A two-helix minibinder on the helical face of an actinomycete signal transduction protein

The target is a signal transduction protein from Actinomycetes, and the sequence used here may be only one domain of it.

Target sequence: MRLQNIYRPLVIDADPSETLSDVATRMRENDVSSLAVIDDGQLVGIITERDVVTAVAERATSDARIAAYMTPHPVTADPDESATAVVERMLDLGVRHLPVVRSGVVVGMVSARDLLALEIWPRASGVD

The site is a shallow, mostly nonpolar surface ringed by charge. Its greasy part comes from the target's A83, T84, V87 and L91 together with A112, L115, L116 and A117. Around this lie the basic residues R50, R96 and R113, the acidic residues E88 and D92, and a short loop at G94 and V95.

The binder is a minibinder of 74 residues that meets this surface with two helices.

Starting design: SNPNDTREELEAQLENAQEVMDDVQALLAERARAYNRAHGGDPEIPFEPTKEDYAFLGIVGNRIQRVQAQIAAQ

Folding the sequences together gives this model.
Amino acid sequence: MRLQNIYRPLVIDADPSETLSDVATRMRENDVSSLAVIDDGQLVGIITERDVVTAVAERATSDARIAAYMTPHPVTADPDESATAVVERMLDLGVRHLPVVRSGVVVGMVSARDLLALEIWPRASGVD
Amino acid sequence: SNPNDTREELEAQLENAQEVMDDVQALLAERARAYNRAHGGDPEIPFEPTKEDYAFLGIVGNRIQRVQAQIAAQ
């Protein structure tokens, strides 16, 4: 099964100058466990709930900037890849989230849970 | 996993793979409960994981075993 109908097509993102509090709130409000970090239209990182928890455990203040705690230049997935290939990559890297990129553009996010549950996400293309 | 990975890297990979396995098992348990509710718990038609479920179990299980073996070799 290919990734193209499994990944979450809405990119919920953050700017690297935003705070840990900002991204924690955004994760909670949008019911997501990771955000793409975009700077000047470019994917520069990914920040996850685990990263926020790690930062707090390291005694970061709530107004610390996420650039110091995000994973910079993350490995990405392509919509045409198989779900099993993407799970293998997540296991190789020790991660549970990958940004999805098509032709240099971030088009979504995929999690290991999405892949394992085989969740199907509607696309913004409109009419079937 | 890489043959040159440090013990710390291998332990992080193992923890990650174990968490993914926990997710697979939790999802299968949830599906089994939903299936049994829909079928009144009839023992003649038990819940069965899909081929995709078995494929994911195999991928994650094999990774756990491989990383455990690499840690043990250090």

On the first helix, N16 lies against the target's G94 and V95, E19 pairs with R50 and R96, V20 covers L91, R96 and A112, V24 meets L116, and L27 rests on R113, L116 and A117. R31 hydrogen-bonds to the backbone of A117. On the second helix, F56 fills the area between A83, T84, V87, L115, L116 and L118, I59 sits on T84 and E88, E52 touches L118, and R63 forms salt bridges with E88 and D92. The structures and the outcomes described here all come from computation, not from measurement, and real binding may differ. Each design below is compared with the working design, meaning the best one so far.

The first design carries E19Q/F56L/R63I. In the starting binder, E19 pairs with the target's R50 and R96, F56 is the large aromatic residue at the center of the second helix's contact, and R63 bridges E88 and D92 while covering L91. Regarding the target, the E19Q/F56L/R63I variant is predicted to be a far worse binder than the working design, which stays as it is. The model gives no trustworthy placement for the new side chains. Two charged partners and an aromatic ring disappear together, which may be why, but the design cannot say which loss matters.

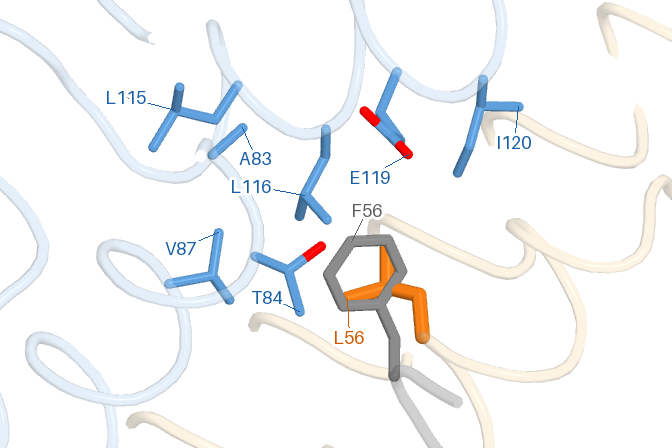
Close-up of F56L, with the old side chain in gray, the new one in orange and the target's A83, T84, V87, L115, L116, E119 and I120 in blue. These views use one predicted model apiece and draw its polar contacts as dashes; the discussion ignores those that don't recur across predictions.

The next design combines S1F/V20A/L27A. S1 sits in a loop and only grazes the target's D92, V20 covers L91, R96 and A112, and L27 rests on R113, L116 and A117. Predicted binding to the target after S1F/V20A/L27A is unchanged, tentatively, and the working design is kept. F1 finds no lasting contact, A20 only brushes L91, R96 and L116, and A27 keeps A117 alone. D23 now reaches R113 and L116, which may offset part of the lost nonpolar surface.

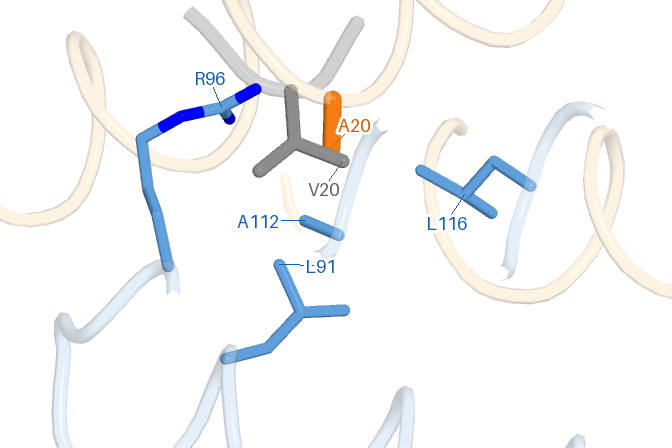
Close-up of V20A beside the target's L91, R96, A112 and L116.

D23Y changes a first-helix residue that, in the working design, lightly touches the target's R96, R113 and L116. The predicted affinity of the binder for the target following D23Y, with the working design as reference, decreases, so the substitution is not carried forward. The tyrosine has no reliable modelled position, so the contacts do not explain the loss. One plain difference is that an acid near two arginines has been exchanged for a bulky neutral ring.

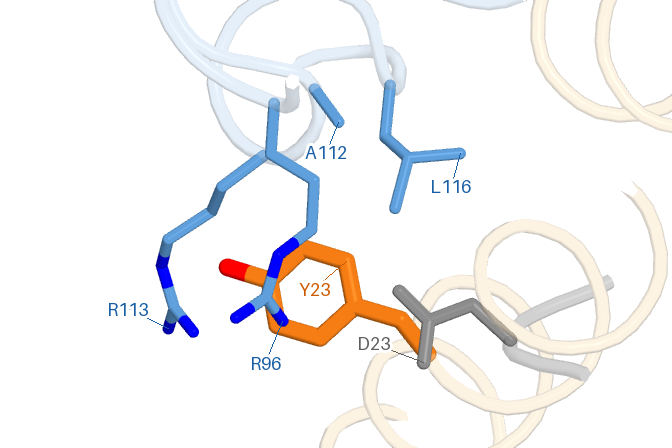
Close-up of D23Y beside the target's R96, A112, R113 and L116.

E30Y lies further along the same helix, where E30 makes only a slight contact with the target's R113. The binder with E30Y is predicted to underperform the working design, which again remains unchanged. The new side chain cannot be placed with confidence, and the contacts leave the result unexplained.

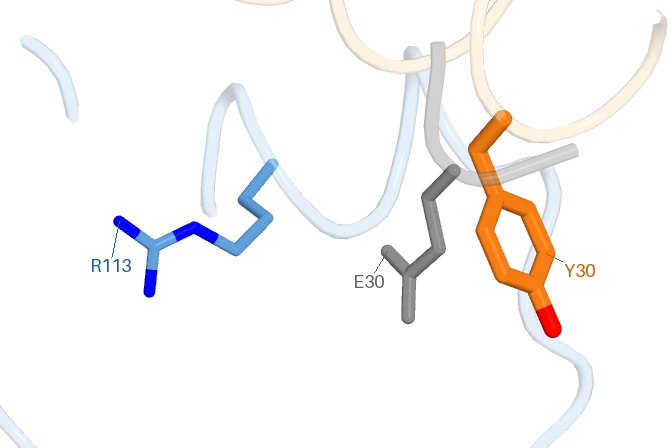
Close-up of E30Y beside the target's R113.

F56W replaces one aromatic residue with a larger one. F56 touches the target's A83, T84, V87, L115, L116 and L118. In comparison to the working design, the binder carrying F56W shows a large predicted gain in affinity for the target, and it becomes the new working design. W56 holds T84, V87 and L116 and extends to E119 and I120. N16 gains a hydrogen bond to the backbone of V95, D23 meets R113, and V24 meets I120, while E52 leaves L118 and I59 leaves T84. The likely reason is the broader nonpolar surface of tryptophan, and since this is a single substitution, the gain can be assigned to it.

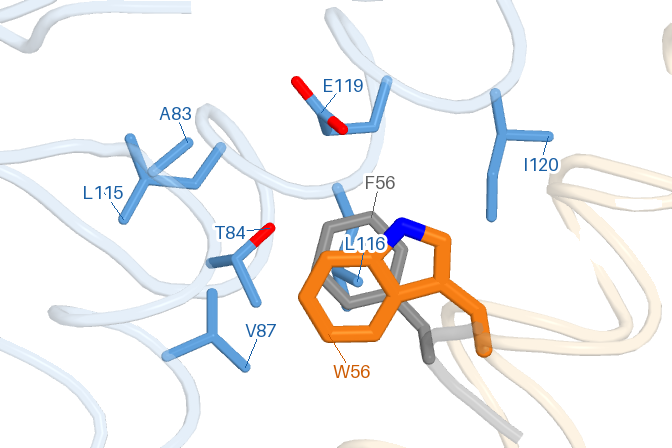
Close-up of F56W beside the target's A83, T84, V87, L115, L116, E119 and I120.

N16H alters the residue facing the target's loop. N16 rests on G94 and V95 and hydrogen-bonds to the backbone of V95. Regarding the target, the N16H variant is predicted to be a far worse binder than the working design, and asparagine is retained. This is surprising on contacts alone: H16 keeps the backbone hydrogen bond and both loop neighbors, and adds M90, L91 and R96. The only listed loss is E19's contact along R96, which seems too small to account for the result.

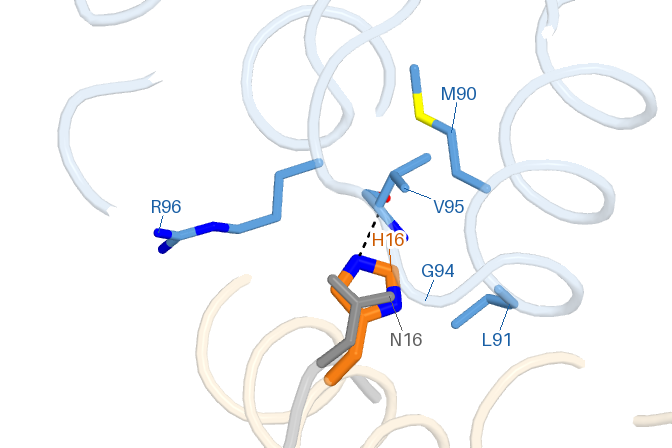
Close-up of N16H beside the target's M90, L91, G94, V95 and R96.

Q13K/N16M/E19K changes three residues on one stretch of the first helix. Q13 grazes the target's L91, D92 and G94, N16 holds the G94 and V95 loop as before, and E19 forms a salt bridge with R96. Predicted binding to the target after Q13K/N16M/E19K is reduced, tentatively, and none of the three is kept. K13 settles on G94, M16 spreads over R50, G94, V95 and R96, and K19 still lies along R96. Contact is therefore plentiful, but the salt bridge is gone and a positive charge now faces a positive charge, a plausible cause that the combination cannot prove.

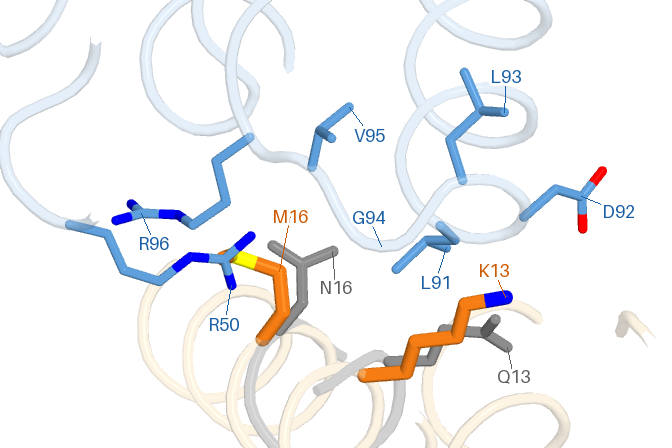
Close-up of N16M and Q13K beside the target's R50, L91, D92, L93, G94, V95 and R96.

L27G/W56V/V67L trims two contact residues and changes a third that has no steady contact. L27 covers the target's R113, L116, A117 and I120, and W56 covers T84, V87, L116, E119 and I120. The predicted affinity of the binder for the target following L27G/W56V/V67L, with the working design as reference, increases, and all three substitutions are carried forward. The binder shifts on the surface. G27 merely grazes R113, L116 and A117, V56 sits on A83, T84, V87 and L116, and L67 remains without contact. N16 now hydrogen-bonds to the backbone of G94, V20 meets R96 and D23 meets A112, while contacts with I120 are given up. Smaller side chains may allow the new position, but the credit cannot be divided among the three.

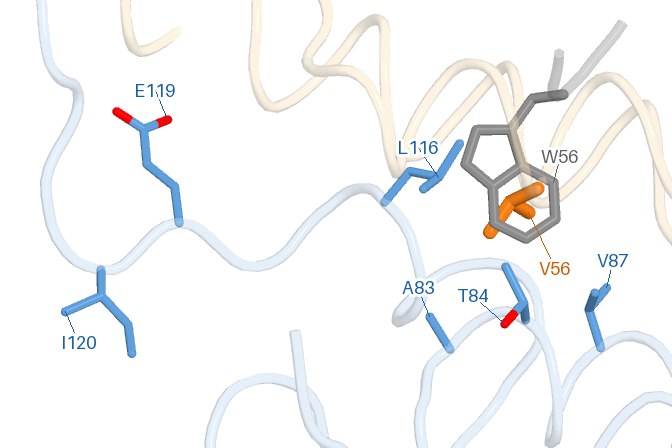
Close-up of W56V beside the target's A83, T84, V87, L116, E119 and I120.

N16H/R66E/Q74L brings histidine back to position 16 in this new setting. N16 touches the target's G94 and hydrogen-bonds to its backbone, while R66 and Q74 have no steady contact. The binder with N16H/R66E/Q74L is predicted to match the working design, which is kept. H16 hydrogen-bonds to the backbone of both G94 and V95 and rests on both, and the other two new residues stay clear of the target. Histidine thus appears tolerable here, although it was costly before the shift, so its effect seems to depend on the surrounding design.

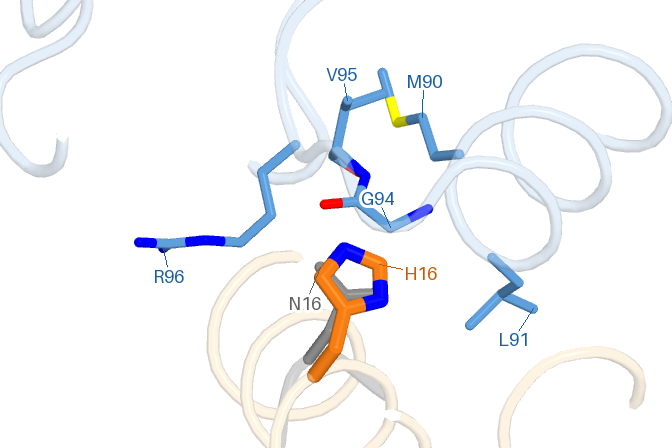
Close-up of N16H in the shifted design, beside the target's M90, L91, G94, V95 and R96.

D23A/G27I/E52I replaces an acid on each helix and the new glycine. D23 pairs with the target's R96 and touches A112 and R113, G27 grazes R113, L116 and A117, and E52 touches M1 and hydrogen-bonds to the backbone of A83. In comparison to the working design, the binder carrying D23A/G27I/E52I shows a large predicted loss of affinity for the target, and it is set aside. No dependable placement emerges for any of the three. Two acidic residues with polar contacts are lost at once, which may contribute, but the responsible substitution remains unknown.

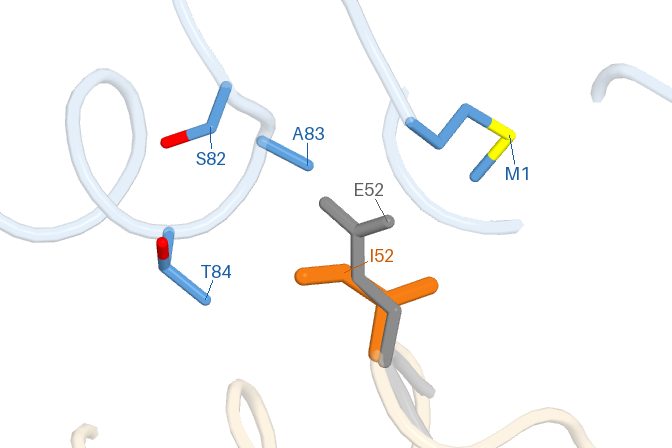
Close-up of E52I, the variant laid onto the earlier design's pose, beside the target's M1, S82, A83 and T84.

E30R reverses a charge. In the working design, E30 forms a salt bridge with the target's R113. Regarding the target, the E30R variant is predicted to be as good a binder as the working design, which nevertheless stays in place. R30 loses the salt bridge and comes near another positive charge, the target's R8. That this costs nothing visible suggests that the E30 salt bridge contributes little.

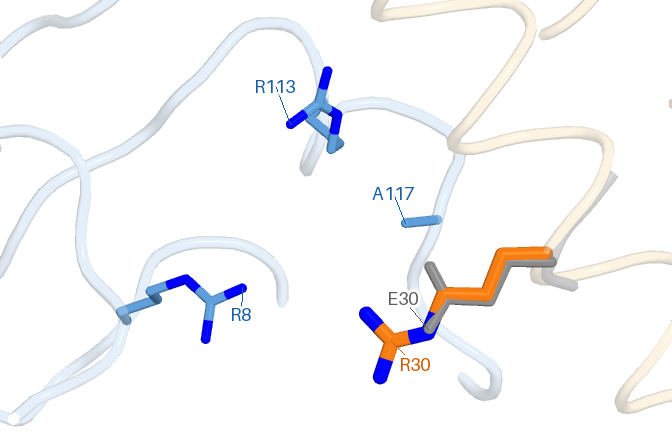
Close-up of E30R beside the target's R8, R113 and A117.

E19Q removes a charge but keeps a polar side chain of similar size. E19 forms salt bridges with the target's R50 and R96 and lies along R96. Predicted binding to the target after E19Q is unchanged, tentatively, and glutamate is retained. Q19 hydrogen-bonds to R96 and still lies against it, so a polar contact probably stands in for the ionic one.

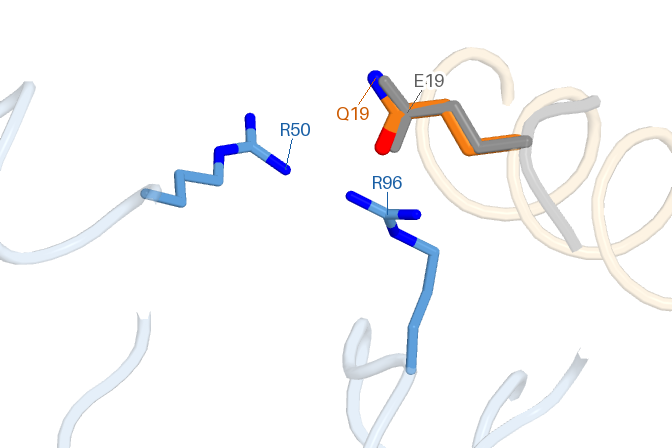
Close-up of E19Q beside the target's R50 and R96.

E52F exchanges an acid for an aromatic residue at the edge of the second helix, where E52 touches the target's M1 and hydrogen-bonds to the backbone of A83. The predicted affinity of the binder for the target following E52F, with the working design as reference, is maintained, and the substitution is not adopted. F52 rests on M1 and A83, while V56 loses its contacts with A83 and T84. Nonpolar contact gained at one position is probably balanced by that lost at the other.

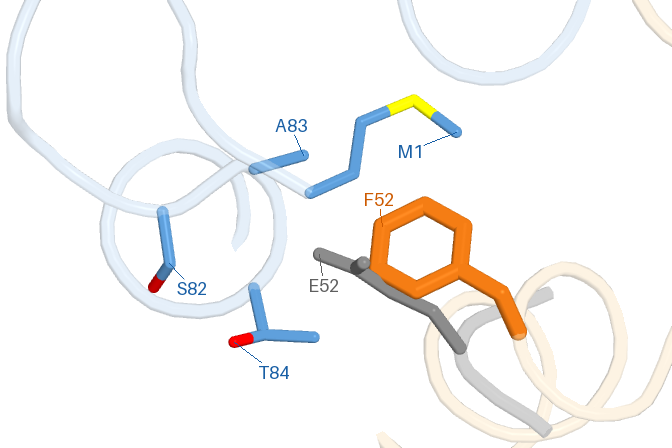
Close-up of E52F beside the target's M1, S82, A83 and T84.

N16D introduces a negative charge at the loop-facing position, where N16 touches the target's G94 and hydrogen-bonds to its backbone. The binder with N16D is predicted to match the working design, and asparagine stays. D16 remains against G94 and forms a salt bridge with R50. The attraction between opposite charges plausibly compensates for the lost hydrogen bond.

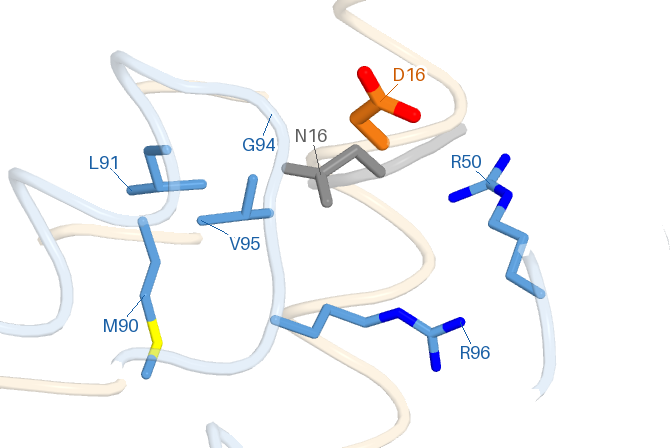
Close-up of N16D beside the target's R50, M90, L91, G94, V95 and R96.

V20R places a long, charged side chain where V20 covers the target's L91 and R96. In comparison to the working design, the binder carrying V20R shows a large predicted loss of affinity for the target, and valine is kept. The model cannot place the arginine reliably. A positive charge is poorly suited to a nonpolar neighbor such as L91 and to the like charge of R96, which is the probable reason.

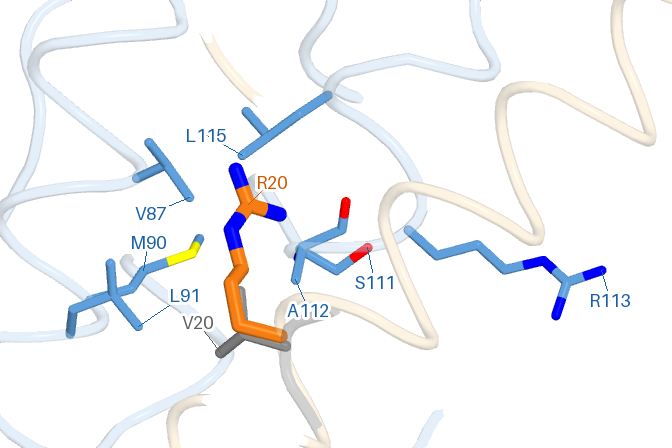
Close-up of V20R, the variant laid onto the earlier design's pose, beside the target's V87, M90, L91, S111, A112, R113 and L115.

D23L replaces the acid that pairs with the target's R96 and touches A112 and R113. Regarding the target, the D23L variant is predicted to be as good a binder as the working design, and aspartate remains. L23 lies on R96, A112 and R113. N16 trades its hydrogen bond to the backbone of G94 for others to the backbone of M90 and to R96, and V20 leaves R96. Nonpolar contact apparently substitutes for the salt bridge.

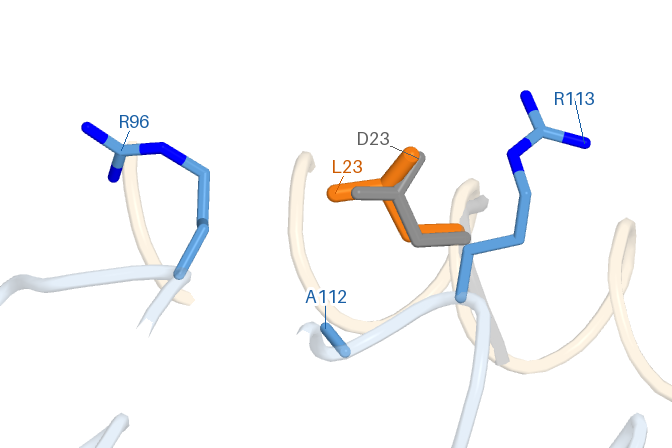
Close-up of D23L beside the target's R96, A112 and R113.

E52D shortens the side chain that touches the target's M1 and hydrogen-bonds to the backbone of A83, while keeping its charge. Predicted binding to the target after E52D is unchanged, tentatively, and glutamate stays. D52 has no steady contact with the target, probably because it is shorter. The interface seems able to do without the contacts made by E52.

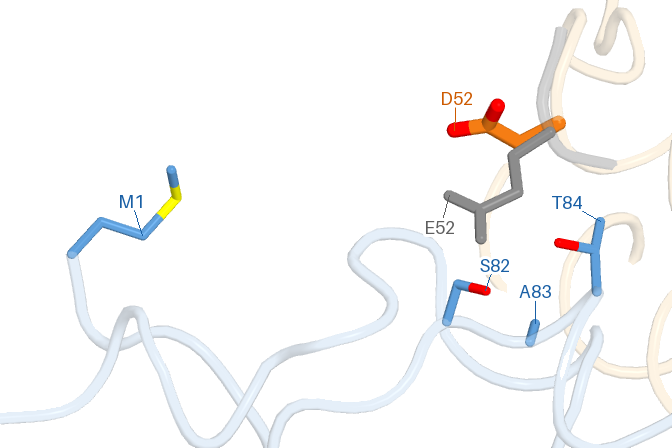
Close-up of E52D beside the target's M1, S82, A83 and T84.

V20L enlarges the nonpolar residue resting on the target's L91 and R96. The predicted affinity of the binder for the target following V20L, with the working design as reference, is maintained, so valine is left in place. L20 reaches M90 and A112 as well as L91 and R96, but N16 loses its hydrogen bond to the backbone of G94 and R31 loses E119. The larger side chain probably gains locally what is lost nearby.

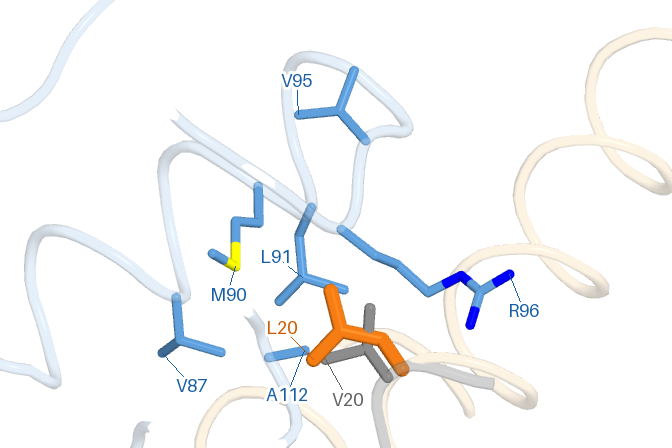
Close-up of V20L beside the target's V87, M90, L91, V95, R96 and A112.

G27M returns a long nonpolar side chain to the position where G27 only grazes the target's R113, L116 and A117. The binder with G27M is predicted to match the working design, and glycine is retained. M27 makes firm contact with all three residues and V20 gains A112, yet V24 leaves A112, L28 leaves L116 and R31 leaves A117. The added nonpolar contact is probably offset by these losses.

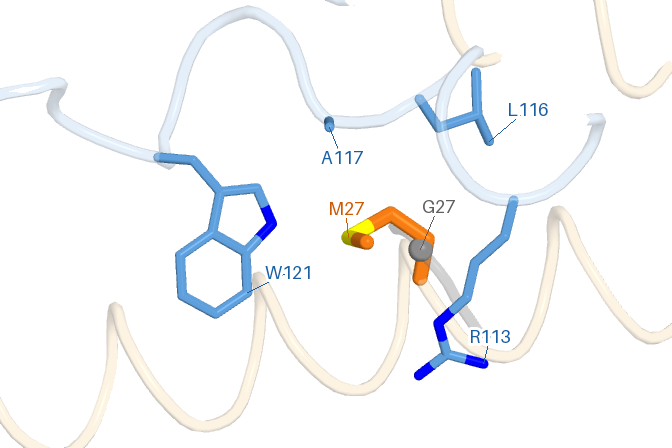
Close-up of G27M beside the target's R113, L116, A117 and W121.

The best design overall is therefore the one carrying L27G/F56V/V67L relative to the start, and its predicted affinity is far better than that of the starting binder.

Final design: SNPNDTREELEAQLENAQEVMDDVQAGLAERARAYNRAHGGDPEIPFEPTKEDYAVLGIVGNRIQRLQAQIAAQ

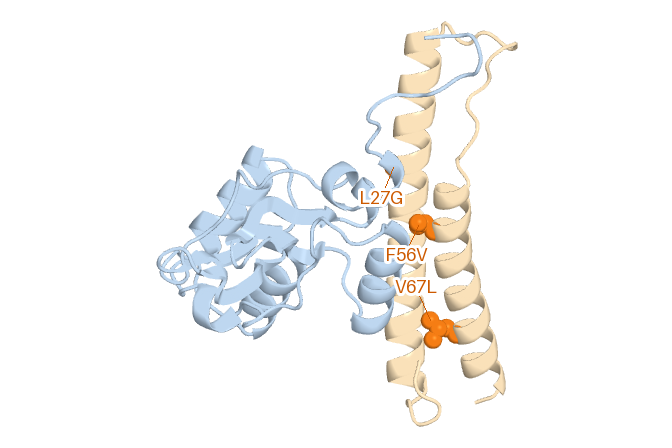
The whole final complex, with the target in pale blue, the binder in pale orange and the side chains that differ from the start shown as orange spheres.

What this target wants from a binder, as far as the predictions show, is a nonpolar center with polar or charged residues around it. At position 56 they favor a nonpolar side chain against the target's T84, V87 and L116. Tryptophan improves on phenylalanine by itself, while valine succeeds only as part of a combination, so no single size is established. Position 20 suits a nonpolar residue over L91; valine and leucine serve equally, and arginine is to be avoided.

Facing R50 and R96, position 19 accepts glutamate or glutamine. Lysine there is suspect, though it was tried only alongside other changes. Position 16 favors a polar residue at the G94 loop: asparagine and aspartate do equally well, and histidine depends on its setting. Position 23 takes aspartate or leucine in the final setting, whereas tyrosine weakened the starting design.

Positions 27, 30 and 52 are more permissive. Glycine and methionine are equivalent at 27, glutamate and arginine at 30, and glutamate, aspartate and phenylalanine at 52, though tyrosine at 30 was unfavorable in the starting design. R63 is worth keeping for its salt bridges with E88 and D92, but its importance is inferred from a combined change. V24, L28, R31, I59 and V60 also line the final interface and remain untested. Finally, added contacts are a poor guide by themselves, since several substitutions here gain contacts without any predicted gain in affinity.